Researcher: The target is a YwqI/YxiC family protein from Bacillaceae: MSSEIKVVKSEVEPAFADLKNKIQALDTTNPNCTFSKTQMNVTTKMLEIENLYYEILENYKTTLTSVESDARESIEALFQTDQNLARIK

The starting design is an 82-residue minibinder: SSIRELIEELRASGDDPEKSKELAKQLLEALTKAVEVGEKLRKEAESSATTERSLDALASMVASGVITEEQAEALAERVLSA

Where does it sit?

Modeller: Mostly along the target's helices, covering hydrophobic residues such as Phe16, Leu19, Ile56, Val67 and Ile75, along with Tyr53 and Tyr60. All structures and binding effects here are computed, not measured. Each variant is compared with the template, meaning the best design so far.

Researcher: What about binder alanine 82 to glutamine? This terminal residue's backbone hydrogen-bonds to target Lys45.

Modeller: Predicted binding is essentially unchanged. Gln82 keeps that bond and reaches target Ile49, apparently to little benefit. The template stays.

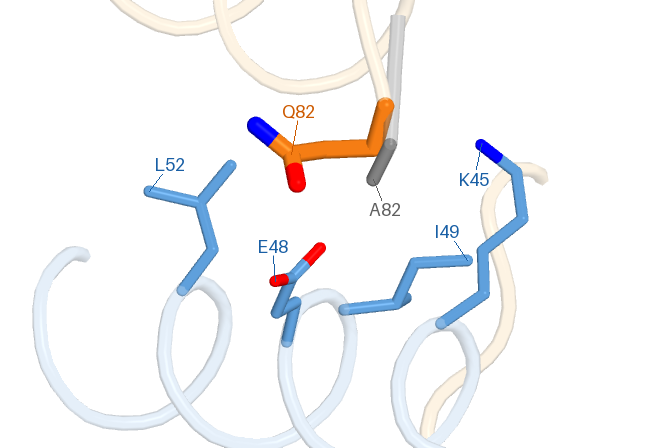
Alanine 82 to glutamine near target Lys45, Glu48, Ile49 and Leu52, with the old side chain gray, the new one orange and target residues blue. Only one of the repeated predictions is pictured each time, with dashes for its possible hydrogen bonds; the discussion ignores those that don't recur across predictions.

Researcher: And leucine 10 to glutamate, in the binder's first helix? The leucine rests against target Ser74 and Ile75.

Modeller: It scores about level with the template, so leucine stays. Glu10 hydrogen-bonds to Ser74, which may offset the lost hydrophobic contact.

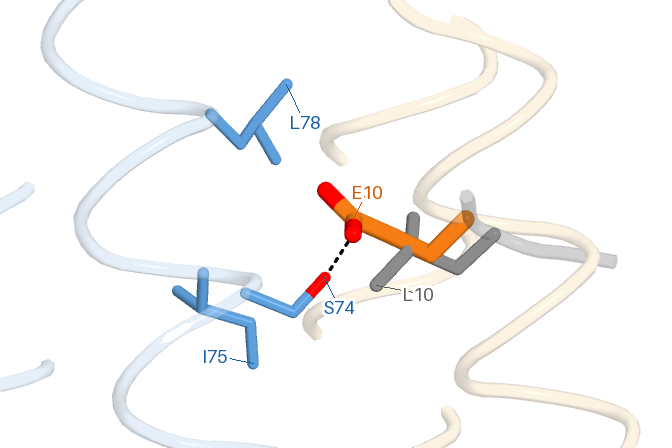
Leucine 10 to glutamate beside target Ser74, Ile75 and Leu78.

Researcher: Serine 54 to threonine, in the binder's third helix? The serine only grazes target Ile49 and Tyr53.

Modeller: This variant is expected to be a stronger binder and becomes the template. Thr54 settles against Tyr53, plausibly helped by its extra methyl group. Elsewhere, binder Leu10, Leu31 and Val35 gain hydrophobic contacts, though binder Arg42 loses its salt bridge to target Asp27.

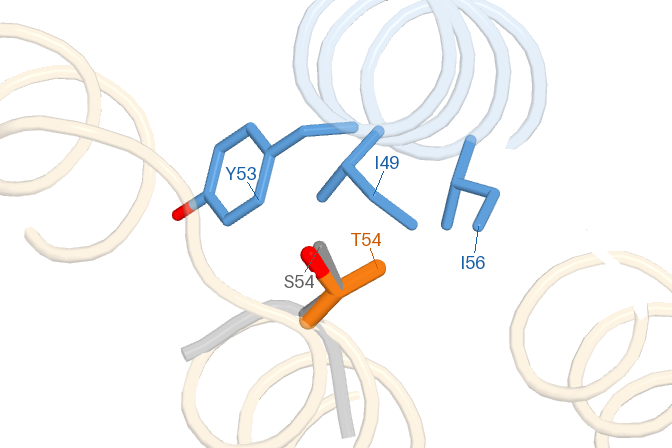
Serine 54 to threonine near target Ile49, Tyr53 and Ile56.

Researcher: What does binder alanine 82 to tryptophan do? In this template the alanine just brushes target Glu48, Ile49 and Leu52.

Modeller: Computed binding goes down, and alanine stays. Trp82 lies against Glu48 and Leu52 and bonds to target Lys45 through its backbone, but binder Leu31, Val35 and Ala49 lose contacts. Accommodating the large ring may disturb the fit elsewhere.

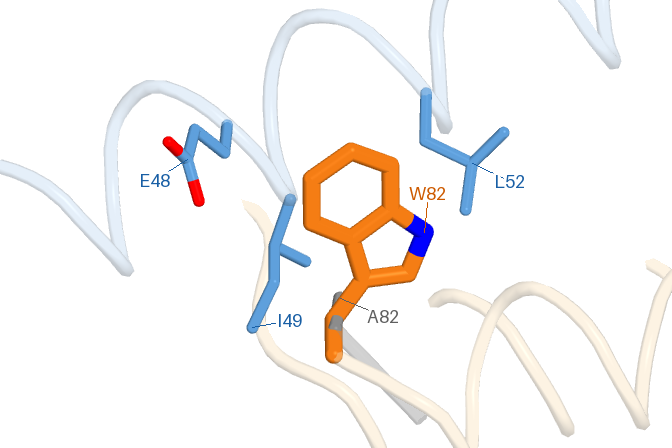
Alanine 82 to tryptophan beside target Glu48, Ile49 and Leu52.

Researcher: How about binder threonine 54 to aspartate? The threonine leans on target Tyr53.

Modeller: Predicted binding is greatly reduced, so threonine remains. Asp54 finds no stable partner, and the binder shifts, bringing its Glu18 near the like-charged target Glu4. A carboxylate is probably costly to bury beside the aromatic ring, where neutral serine and threonine both fit.

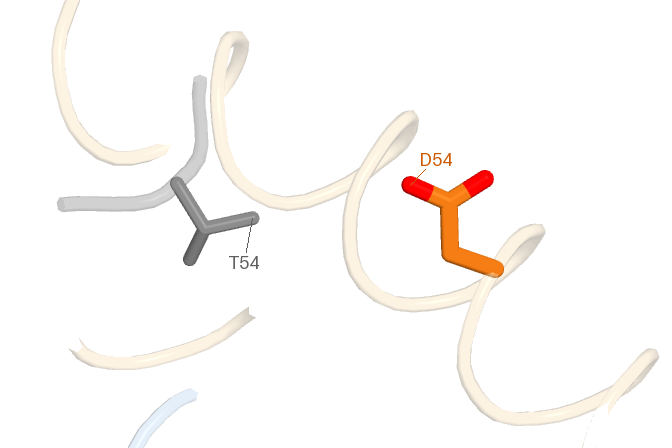
Threonine 54 to aspartate, with the earlier binder overlaid on the variant's pose and no target residue near enough to draw.

Researcher: Alanine 45 to histidine, in the binder's second helix? The alanine sits against target Tyr53 and Tyr54.

Modeller: It scores below the template and is not kept. His45 still meets both tyrosines and hydrogen-bonds to target Glu50, while binder Arg42 regains its salt bridge. Those contacts don't explain the decline, though a bulky ring may be awkward here.

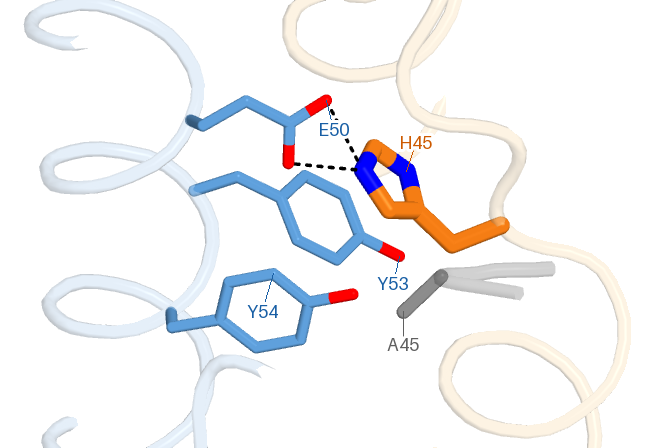
Alanine 45 to histidine beside target Glu50, Tyr53 and Tyr54.

Researcher: And leucine 58 to phenylalanine, in the binder's third helix? The leucine touches target Ile56.

Modeller: The variant is expected to be a much weaker binder, so leucine stays. Phe58 makes no lasting target contact, the pose moves, and binder Arg4 and Ile7 come away from target Val67. The rigid ring probably cannot fit the space that leucine occupies.

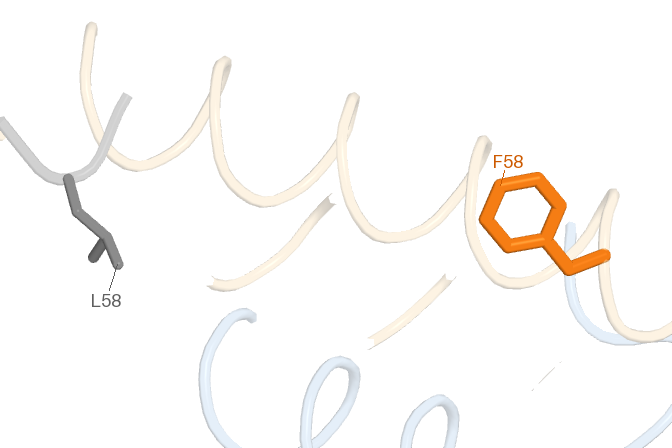
Leucine 58 to phenylalanine, with the earlier binder overlaid on the variant's pose and no target residue within drawing range.

Researcher: Threonine 32 to alanine, in the binder's second helix? The threonine makes only glancing contact with target Leu19.

Modeller: Computed binding holds about steady, and the template stands. Ala32 is just as marginal a neighbour to Leu19, suggesting that this side chain contributes little.

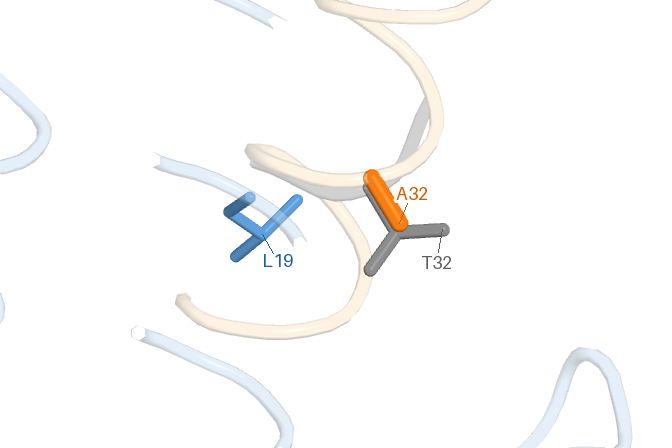
Threonine 32 to alanine near target Leu19.

Researcher: What happens with methionine 61 to alanine, in the binder's third helix? The methionine nestles among target Ile56, Leu57 and Tyr60.

Modeller: Computed binding goes down sharply, so methionine is retained. Ala61 has no steady hold on the target, and binder Ile7 and Leu31 lose target Val67. The long, flexible side chain likely fills a hydrophobic hollow that a methyl group leaves empty.

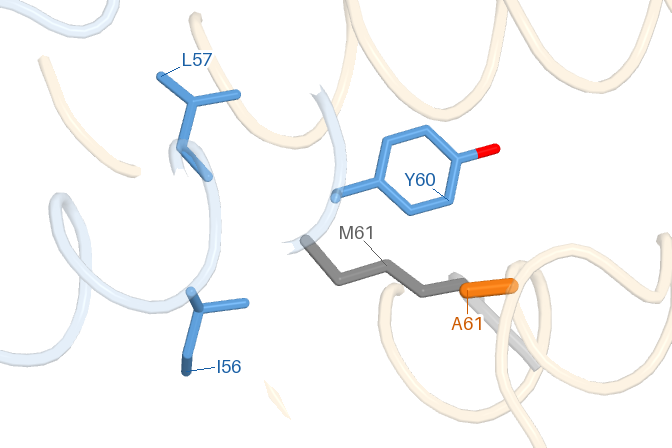
Methionine 61 to alanine near target Ile56, Leu57 and Tyr60.

Researcher: Serine 20 to glutamine, in the binder's second helix? The serine lies against target Leu78.

Modeller: Predicted binding is about the same, and serine stays. Gln20 also touches Leu78, so this spot seems to accept either a short or a longer polar residue.

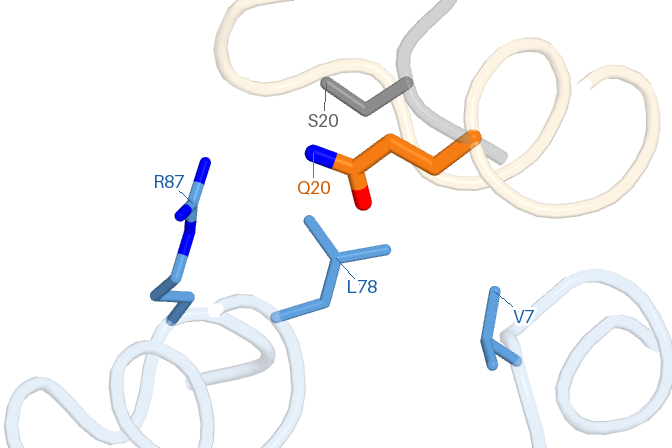
Serine 20 to glutamine near target Val7, Leu78 and Arg87.

Researcher: How does alanine 57 to tyrosine fare, in the binder's third helix? The alanine is up against target Tyr53.

Modeller: It scores far below the template, which stays. Tyr57 forms no consistent target contact, and even the binder's distant Ile7, Leu10 and Ala24 lose partners. There is probably too little room beside Tyr53 for another ring.

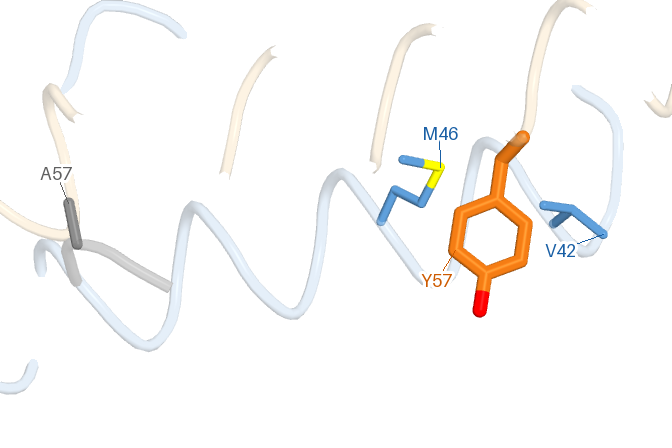
Alanine 57 to tyrosine near target Val42 and Met46, with the earlier binder overlaid on the variant's pose.

Researcher: And binder alanine 45 to glycine, removing the methyl group that meets target Tyr53 and Tyr54?

Modeller: Predicted binding is improved, and this becomes the template, carrying Thr54 forward too. Gly45 makes a backbone hydrogen bond to target Tyr54. Binder Arg42 recovers its salt bridge to target Asp27, while binder Val35 loses some packing. That bridge also returns with histidine, so it is unlikely to be the whole explanation. Glycine usually costs helix stability, but here it may let the backbone approach more closely.

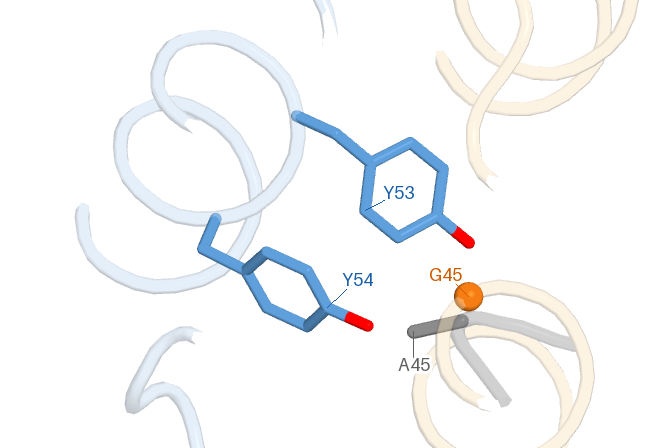
Alanine 45 to glycine beside target Tyr53 and Tyr54.

Researcher: Alanine 49 to valine, in a binder loop? The alanine contacts target Glu50 and Tyr53.

Modeller: Computed binding hardly moves, so alanine remains. Val49 keeps both neighbours and adds target Ile49. The loop seems to have room for the branch without profiting from it.

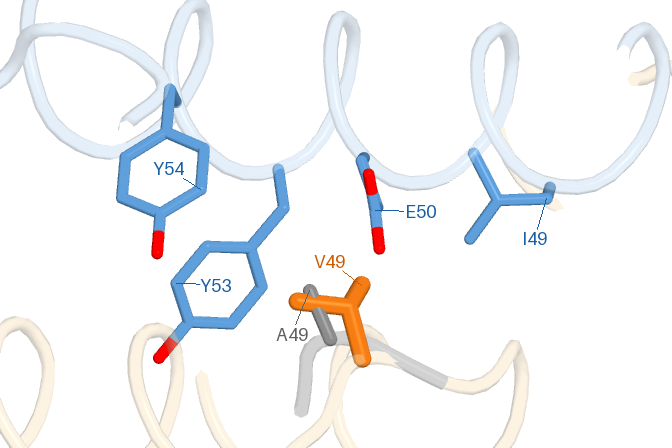
Alanine 49 to valine near target Ile49, Glu50, Tyr53 and Tyr54.

Researcher: What about binder threonine 32 to alanine on this template? The threonine still only skims target Leu19.

Modeller: Predicted binding is again effectively unchanged, and threonine stays. Ala32 skims Leu19 too, consistent with a peripheral position.

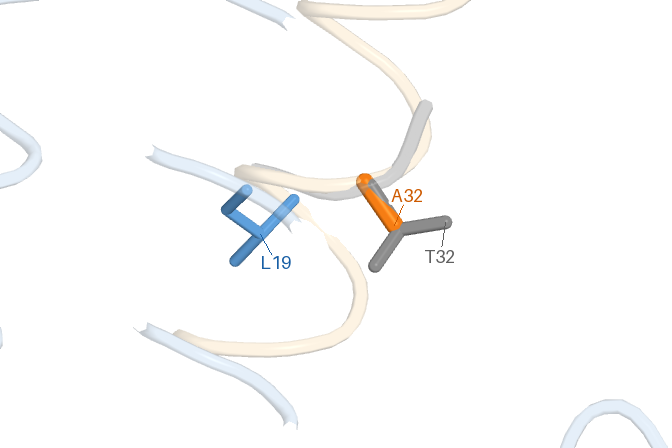
Threonine 32 to alanine in the Gly45 template, near target Leu19.

Researcher: And binder alanine 82 to glutamine here, where the alanine's backbone bonds to target Lys45?

Modeller: It scores on a par with the template and is not carried forward. Gln82 exchanges that bond for contact with target Ile49 and Leu52, apparently an even trade.

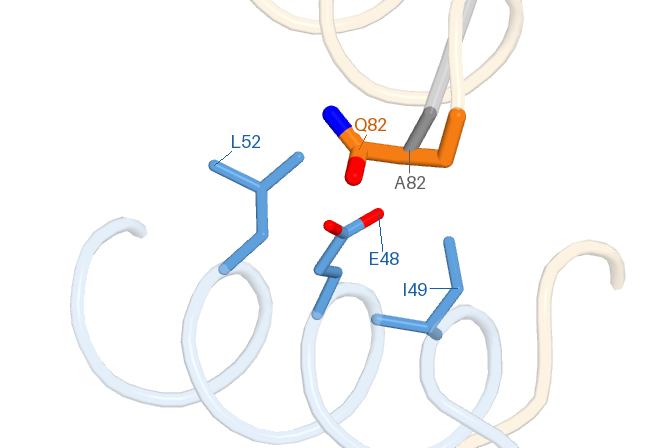
Alanine 82 to glutamine in the Gly45 template, beside target Glu48, Ile49 and Leu52.

Researcher: Serine 47 to threonine, in the binder's second helix? The serine has no regular contact with the target.

Modeller: Computed binding stays much the same, and serine is kept. Thr47 doesn't engage the target either, so its extra methyl presumably has nothing to bury against.

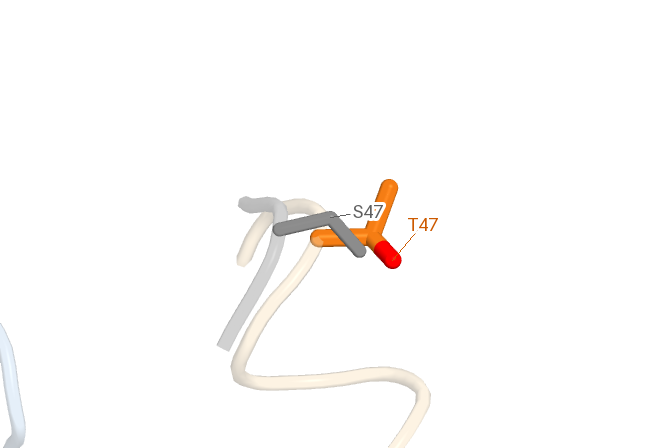
Serine 47 to threonine, with no target residue close enough to draw.

Researcher: Which design comes out best overall?

Modeller: The one combining serine 54 to threonine with alanine 45 to glycine. It is expected to be a much stronger binder than the starting design, and its interface is predicted with confidence.

Its sequence is: SSIRELIEELRASGDDPEKSKELAKQLLEALTKAVEVGEKLRKEGESSATTERTLDALASMVASGVITEEQAEALAERVLSA

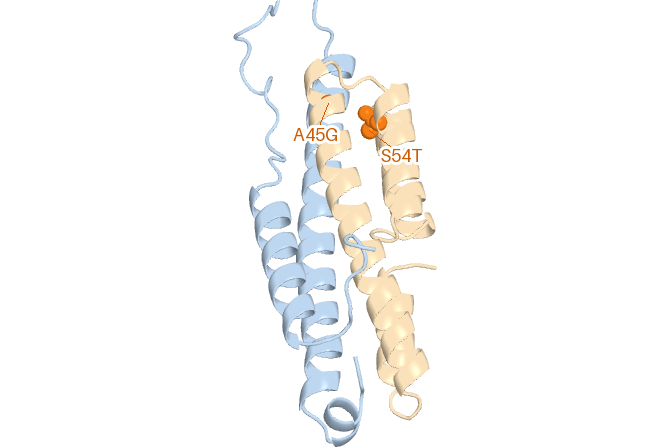
The final complex, with the target pale blue, the binder pale orange and the substituted positions as orange spheres.

Researcher: What does this target want from a binder?

Modeller: The predictions favor a close fit around the target's Tyr53, Tyr54, Ile56, Leu57 and Tyr60. On the binder, that means glycine at 45, a small neutral residue at 54 with threonine ahead of serine, alanine at 57, leucine at 58 and a long hydrophobic methionine at 61.

Binder Ile7, Leu27, Leu28 and Leu31 extend the modelled hydrophobic surface, while Arg4, Arg42 and Arg78 pair with target Asp70, Asp27 and Glu55, although no substitution tests those residues. Binder positions 10, 20, 32, 47 and 49 tolerate the changes tried, and 82 accepts glutamine.

The predictions argue against aromatic rings at binder positions 45, 57, 58 and 82, a negative charge at 54, and trimming 61 to alanine. Around the target's tyrosines, they favor a compact surface over extra bulk.